# Reading a nanobody interface on peroxiredoxin

The surface our nanobody covers on its target, a peroxiredoxin from candidate-phyla bacteria, is built from strands, adjoining loops and part of a helix. It mixes nonpolar side chains with charges of both signs.

Target sequence: MSGGAGVSGEAGSVPDTAPVVVLISADPRRSHRANEAMRIGLGVVAGENDVTFVLTGPGVHLLDADTDELVDGDDIARFRANLRALGIPFHVEADAIPSDADWNADRHEVVPITRERIAELVRQGRRFLAF

Starting nanobody: QVQLQESGGGLVQAGGSLRLSCAASGSTDGISSMGWYRQAPGKQRELVAAISAGGSIDYANSVKGRFTISRDNAANTVYLQMNSLKPEDTAVYYCNVRQYPGGSKKYDYWGQGTQVTVSS

Co-folded model of the target and the binder:
């Protein structure tokens, strides 16, 4: 808590700074739900809310280099490029990261997290959206 | 807040080896990449090596084959093994750590630097 400064002079509303957590577990190679999550998450960013994208299980394939193999792959490629331009990372379940050399060949920013940390982020987030 | 403790620098003859280490402590959730930069007198700071949390590694061309970066995620520590050292490797080496503790806010932390001097 910053002490004593005028309230309007400090940007620091704690509830307004908590991110919206967008959890993506659906396999983008087989389902449109990962694309829906990306579109909604970008809408959250457009509304000036912070966002934490979390990829778990087969959701990690959102970062495959060959987007032609993904459902709605053109949209996914566009959404990933927008997130990169905004400096927004993906938080990725560490145990789900593939050993395939093509995974994340485009080098999006990745923050590995454990299942325990995912649970903490969900509890601490302002809002939780699962796909 | 992340604190960085660097070690391992010093004076070595050409052809020798040194190992640098940098341990991150404090609020270390969300560390993504760790790496080493160097700055020689009169030159700009340049990347030497970086290792992402996903295991991707980048080396400067001038150190490929001679330097090896690694990280110990449990200890939040990055290492740079420097073999076949040359006088042109003489520089101050700085540890760099990037952190996203949650959401999209990025923090970059820099060590104080450690001198590496390679004599002929």
């Amino acid at each position: 808590m910053s002490g004593g400064a005028g309230v309007s002079g400090e940007a620091g509303s704690v509830p307004d700074t908590a991110p919206v957590v967008v959890l993506i577990s659906a396999d983008p190679r087989r389902s449109h739900r990962a694309n829906e999550a990306m579109r909604i998450g970008l809408g959250v960013v457009a509304g000036e809310n912070d966002v934490t994208f979390v990829l778990t299980g087969p959701g990690v394939h959102l970062l495959d280099a060959d987007t032609d193999e993904l459902v709605d792959g053109d949209d996914i490629a566009r959404f990933r490029a927008n997130l990169r331009a905004l400096g927004i990372p993906f938080h990725v379940e560490a145990d789900a990261i593939p050993s395939d050399a093509d995974w994340n060949a485009d080098r999006h920013e990745v923050v590995p997290i454990t299942r325990e940390r995912i649970a903490e982020l969900v509890r601490q987030g302002r809002r939780f959206l699962a796909f | 807040q992340v604190q960085l403790q660097e070690s391992g620098g010093g004076l070595v003859q050409a052809g020798g080896s040194l190992r640098l280490s940098c341990a991150a402590s404090g609020s270390t959730d969300g560390i993504s990449s760790m790496g080493w930069y160097r700055q020689a007198p009169g030159k700009q700071r340049e990347l030497v090596a970086a290792i992402s949390a996903g295991g991707s590694i980048d080396y400067a061309n001038s150190v490929k084959g001679r330097f090896t970066i690694s990280r110990d995620n449990a200890a939040n520590t990055v290492y740079l093994q420097m073999n076949s050292l040359k006088p042109e490797d003489t520089a101050v080496y700085y540890c760099n750590v990037r952190q996203y503790p949650g959401g999209s806010k990025k923090y970059d932390y820099w060590g104080q630097g450690t001198q590496v001097t390679v004599s002929s």

Numbering runs sequentially along each chain, without an antibody scheme. Structures and outcomes alike are computed rather than measured, with every effect resting on a model's assessment of the predicted interface.

All three binding loops take part at the start. In CDR1, binder D29 lies against target R117, and S32 hydrogen-bonds to target E109. In CDR2, A53 meets target P112, and D58 pairs with target R107. CDR3 reaches target D50, T52, I88, P89, E109, V111 and R117. Each step applies swaps to the best design so far, which we call the reference.

## G30D+K106R

What is your verdict on G30D+K106R, in CDR1 and CDR3: tighter, looser or the same predicted binding?

Result: Tighter, and this becomes the reference. G30 only grazes target V111, whereas D30 rests on it and forms a salt bridge with target R117. The pose shifts, rearranging CDR3's backbone hydrogen bonds and bringing binder D29 near target E120. Position 106 makes no lasting contact either way, so D30 is the likelier contributor, though this step cannot separate the swaps.

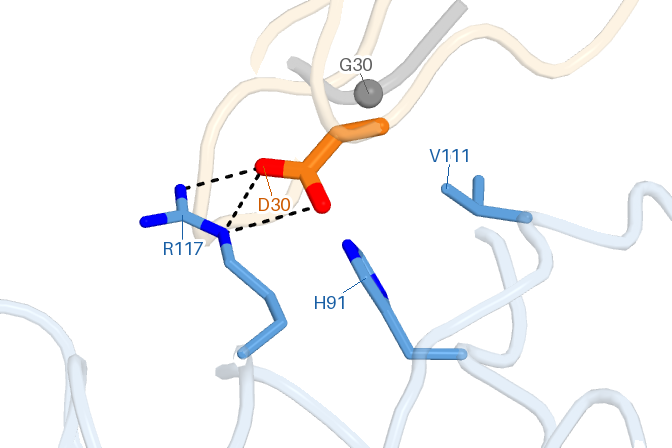
G30D beside target H91, V111 and R117, with the old side chain gray, the new one orange and target residues blue. The close-ups each come from a single predicted structure, whose polar contacts are dashed; the discussion ignores those that don't recur across predictions.

## S104R

Does S104R, in CDR3, gain or lose predicted affinity against the reference?

Result: It loses a great deal. Serine hydrogen-bonds to target D50 through both backbone and side chain, and nestles against target I88. With arginine, the model cannot place the binder reliably. A positive charge near an aspartate looks attractive, but arginine is probably too large here.

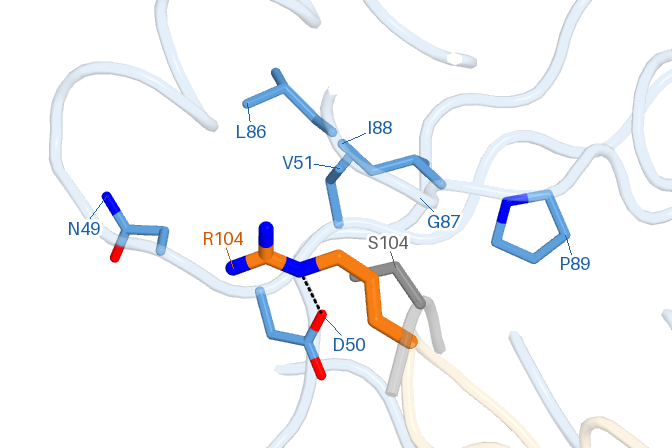
S104R among target D50, V51, I88 and P89.

## S33A+G102L

Is S33A+G102L, in CDR1 and CDR3, predicted to be a stronger binder than the reference?

Result: No, far weaker, and no dependable pose emerges. S33 has no stable target contact, while G102's backbone hydrogen-bonds to target T52 and R126. Leucine may crowd that close approach, although S33A could also contribute.

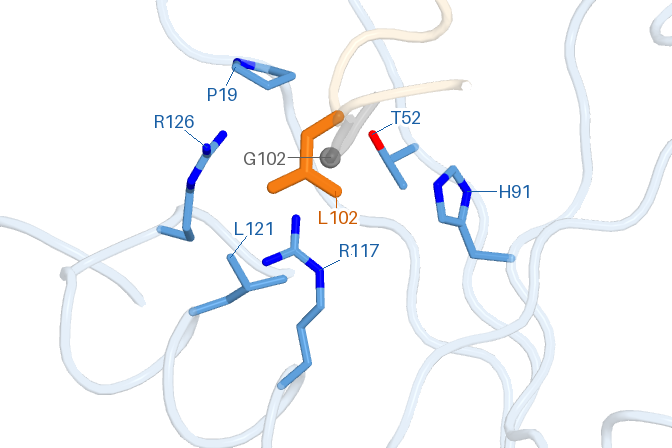
G102L with target P19, T52, H91 and R126.

## D29Y

Does D29Y, in CDR1, leave modelled binding tighter, looser or the same?

Result: Tighter, so Y29 joins the reference. Both side chains lie against target R117, but aspartate also holds a negative charge near target E120. Tyrosine keeps the packing, and relief of that repulsion plausibly explains the gain.

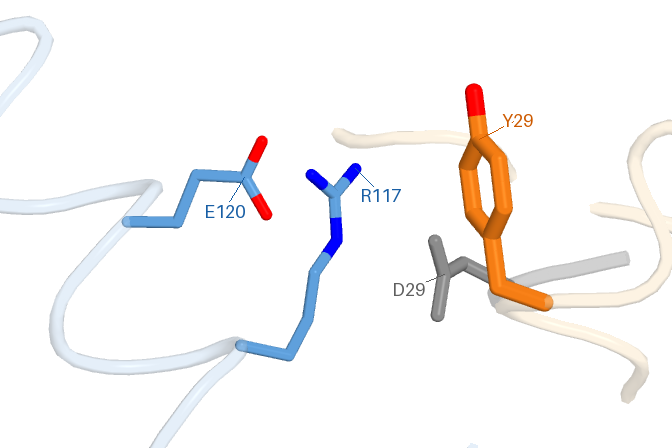
D29Y beside target R117 and E120.

## G102Q

Would you expect G102Q, in CDR3, to gain or lose affinity?

Result: It loses predicted affinity. In this reference, glycine just brushes target T52, H91, R117 and L121. Glutamine reaches target P19, the pose moves, and binder P101 gains a backbone hydrogen bond to target R117. Added contacts do not explain a loss; perhaps the loop needs glycine's flexibility or small size.

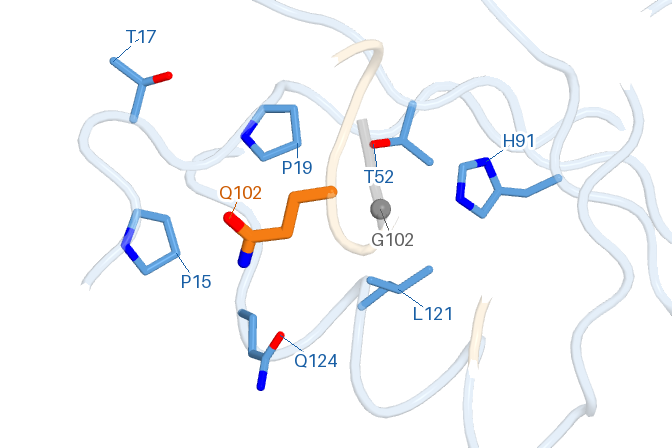
G102Q near target P19, T52, H91 and L121.

## I31F

Does I31F, in CDR1, make a stronger predicted binder?

Result: No, a much weaker one, without a trustworthy pose. Isoleucine only skims target V111 and P112, so its contacts offer little explanation. It may support the loop's shape in a way that a bulkier ring cannot.

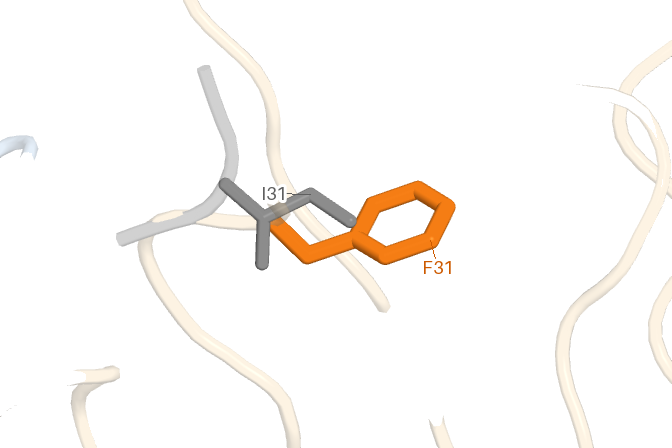
I31F, with no target residue near enough to draw.

## A53L+Y100D

Your verdict on A53L+Y100D, in CDR2 and CDR3: tighter, looser or unchanged in the model?

Result: Far looser, with no reliable placement. In the reference, A53 sits on target P112, and Y100 spreads across target P89, E109 and V111. Leucine could crowd the proline, while aspartate removes the ring and may repel E109. Either swap could be responsible.

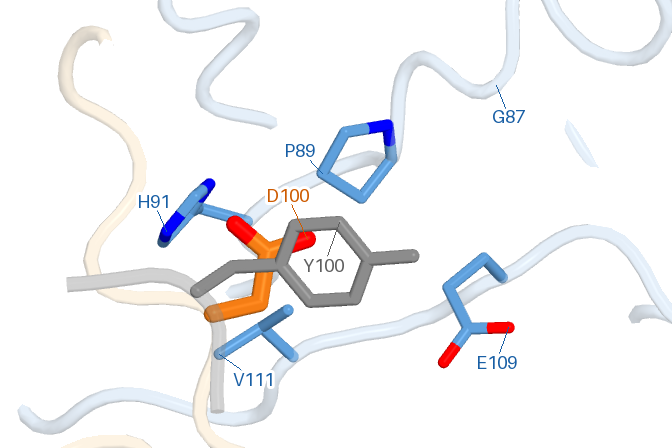
Y100D, laid onto the earlier design's pose, with target P89, H91, E109 and V111.

## Y100S

Does Y100S, alone in CDR3, gain or lose computed affinity?

Result: It loses heavily. Serine keeps the backbone hydrogen bond to target H91 and bonds to target E109, but the ring's packing disappears. In the shifted pose, binder R106 replaces R98 as the salt-bridge partner of E109, and binder S104 leaves target I88. New polar contacts apparently cannot substitute for a broad aromatic surface.

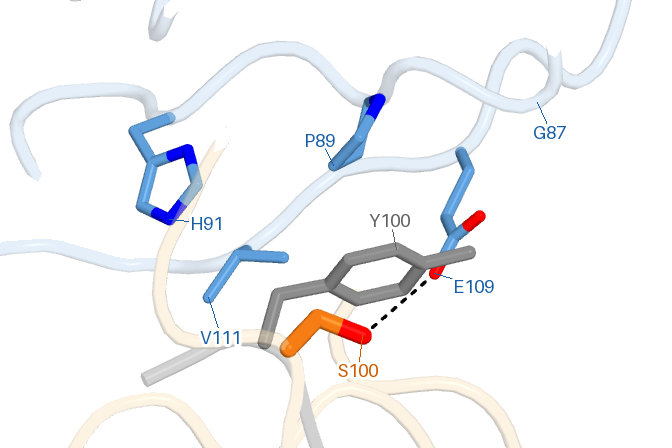
Y100S with target G87, P89, H91, E109 and V111.

## G54I

Is G54I, in CDR2, expected to bind more strongly than the reference?

Result: Yes, stronger, and we carry I54 forward. Glycine scarcely reaches target P112, whereas isoleucine settles against target V110. The likely benefit is burial of nonpolar surface where there was no side chain to cover it.

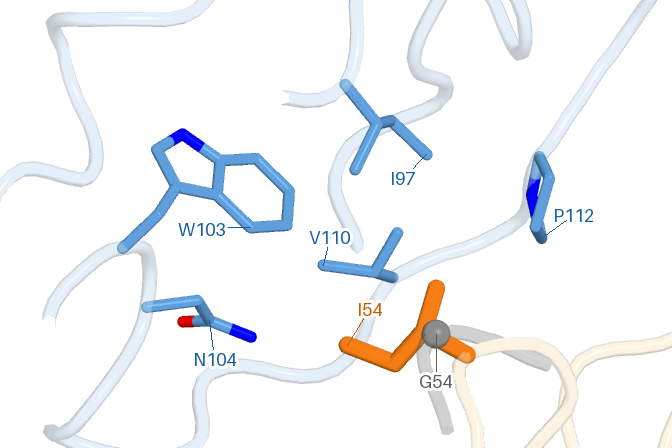
G54I near target W103, V110 and P112.

## S32R

How do you call S32R, in CDR1: tighter, looser or the same predicted binding?

Result: Much looser. Serine tucks against target E109 and hydrogen-bonds to it; the arginine variant finds no convincing pose. As at binder position 104, complementary charge probably cannot help a side chain that does not fit.

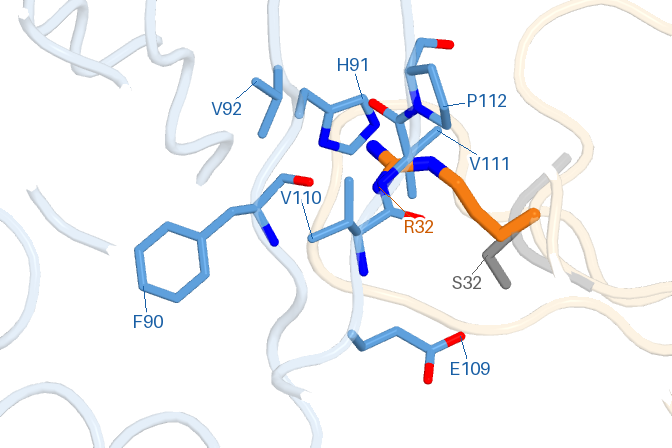
S32R, laid onto the earlier design's pose, with target H91, E109, V110 and V111.

## S32T

Does the smaller change S32T gain or lose predicted affinity?

Result: It loses affinity. Threonine preserves both the hydrogen bond and the packing with target E109, and adds contact with target V111. The contacts alone do not account for the loss, though the extra methyl group may strain a snug site.

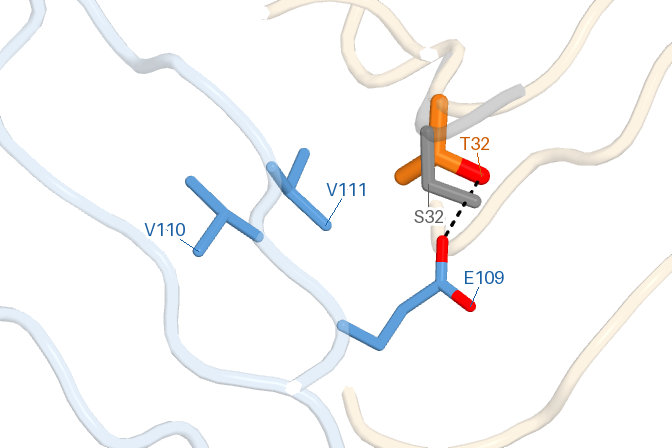
S32T beside target E109, V110 and V111.

## I57K

Is I57K, in CDR2, a stronger binder in the model?

Result: No, roughly equivalent, so the reference stands. Either side chain makes only glancing contact with target R107. Elsewhere, binder I54 trades target V110 for W103, and binder S32 loses its packing against target E109. Position 57 seems too peripheral for the added charge to matter.

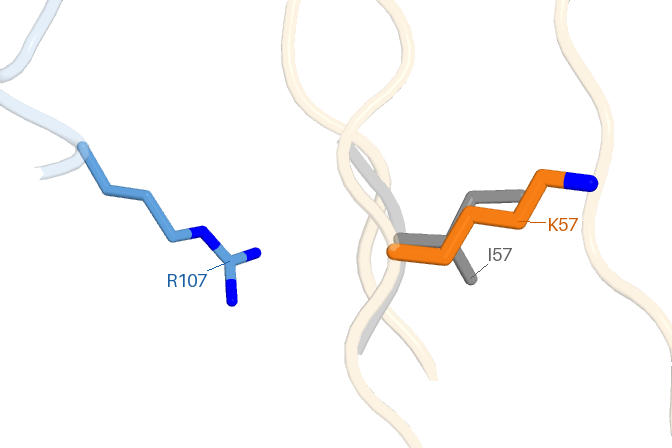
I57K near target R107.

## S32N

Tighter, looser or the same: what is the prediction for S32N, in CDR1?

Result: Looser. Asparagine still hydrogen-bonds to target E109 and adds a bond to the backbone of target V110. However, neither it nor binder Y100 now packs against E109. All three replacements tried for S32 are larger and fare worse, which suggests limited room.

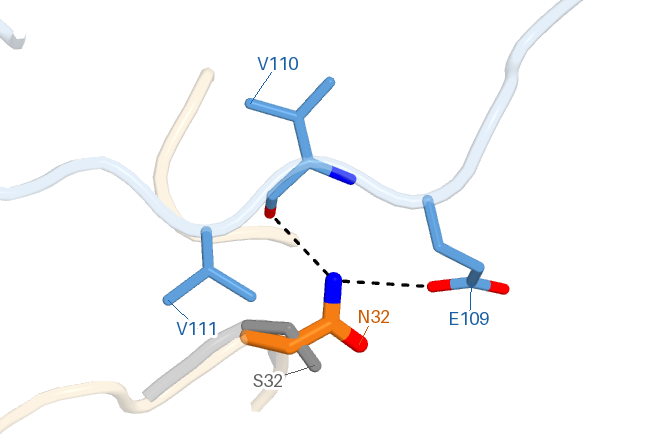
S32N beside target E109, V110 and V111.

## Y100F+G102N

Does the CDR3 pair Y100F+G102N gain or lose modelled affinity?

Result: It loses affinity. Phenylalanine reproduces tyrosine's contacts. N102 gives up the backbone hydrogen bond that glycine makes to target T52 in this reference, and merely brushes target P19 and D50, while binder P101 gains a backbone bond to target R117. The resemblance to G102Q casts suspicion on G102N, but Y100F is not tested alone.

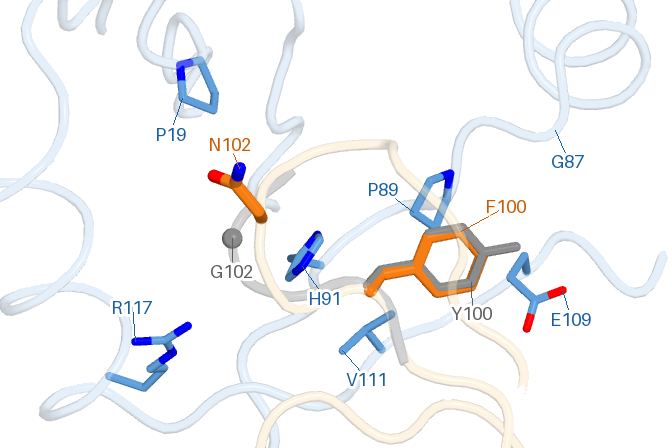
Y100F+G102N with target P19, P89, H91, E109 and V111.

## S56D

Should we expect S56D, in CDR2, to bind more strongly?

Result: No, predicted binding is about equivalent, and S56 stays. Serine hardly meets target R107, while aspartate lies against it and forms a salt bridge. Such a pair may only just repay the cost of taking water away from its charges.

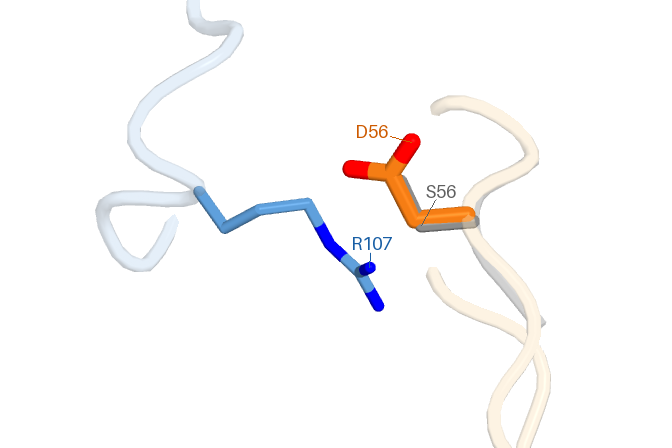
S56D beside target R107.

## Y29F

What is your verdict on Y29F, in CDR1: tighter, looser or the same computed binding?

Result: About the same, and the reference keeps Y29. Both rings rest on target R117, so the hydroxyl appears dispensable. This fits the idea that the position benefits from packing without a negative charge.

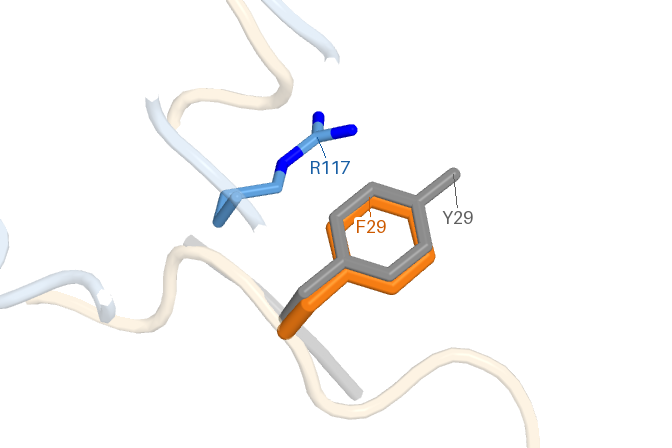
Y29F beside target R117.

## D30L

Does D30L, in CDR1, gain or lose predicted affinity?

Result: It loses by a wide margin. Leucine maintains contact with target V111 but cannot form the salt bridge to target R117. Binder S32 also loses packing against target E109, and the backbone bond to target T52 passes from binder G102 to G103. This single swap suggests that aspartate's charge matters beyond the space it fills.

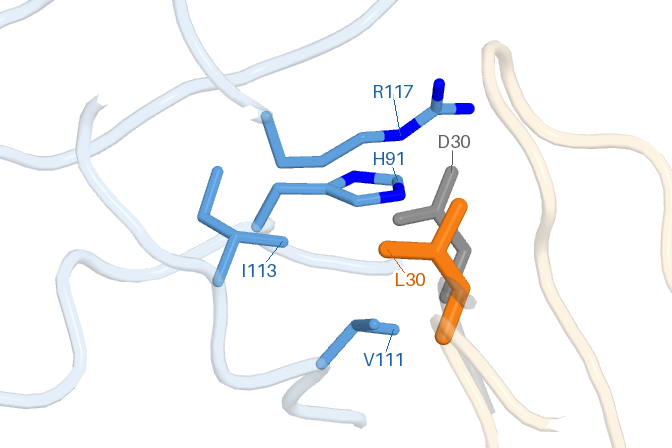
D30L with target H91, V111, I113 and R117.

## The resulting design

The best design overall carries D29Y+G30D+G54I+K106R. It is predicted to bind far better than the starting nanobody, and its interface is modelled with confidence.

Final sequence: QVQLQESGGGLVQAGGSLRLSCAASGSTYDISSMGWYRQAPGKQRELVAAISAIGSIDYANSVKGRFTISRDNAANTVYLQMNSLKPEDTAVYYCNVRQYPGGSKRYDYWGQGTQVTVSS

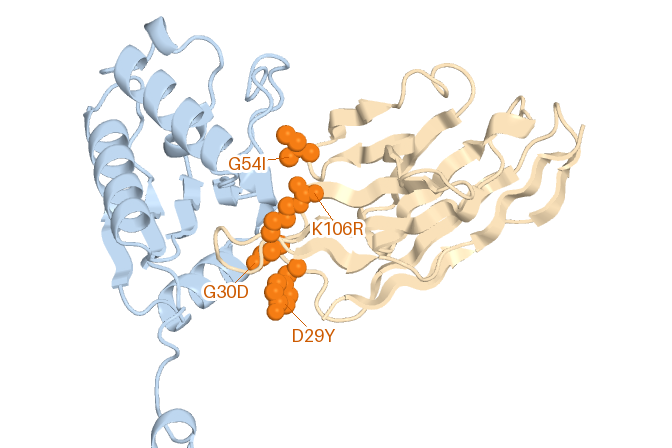
The whole final complex, with the target pale blue, the binder pale orange and side chains that differ from the start as orange spheres.

## What does this target want from a binder?

In CDR1, the predictions favor an uncharged aromatic at 29 and aspartate at 30, both facing target R117, with a small serine at 32 against target E109. In CDR2, they favor a nonpolar side chain at 54 on target V110. The best design also retains A53 on target P112 and salt bridges from binder D58 to target R107 and binder R98 to target E109, though none is tested alone.

In CDR3, they favor an aromatic ring at 100 across target P89, E109 and V111, glycine at 102 beside target T52, and serine at 104 against target D50, V51 and I88.

They argue against enlarging binder positions 31, 32, 102 or 104, removing the ring at 100, or trading the charge at 30 for a nonpolar group. The charges tried at 56 and 57 make little difference. On this surface, an extra contact seems to help only when the existing close fit can accommodate it.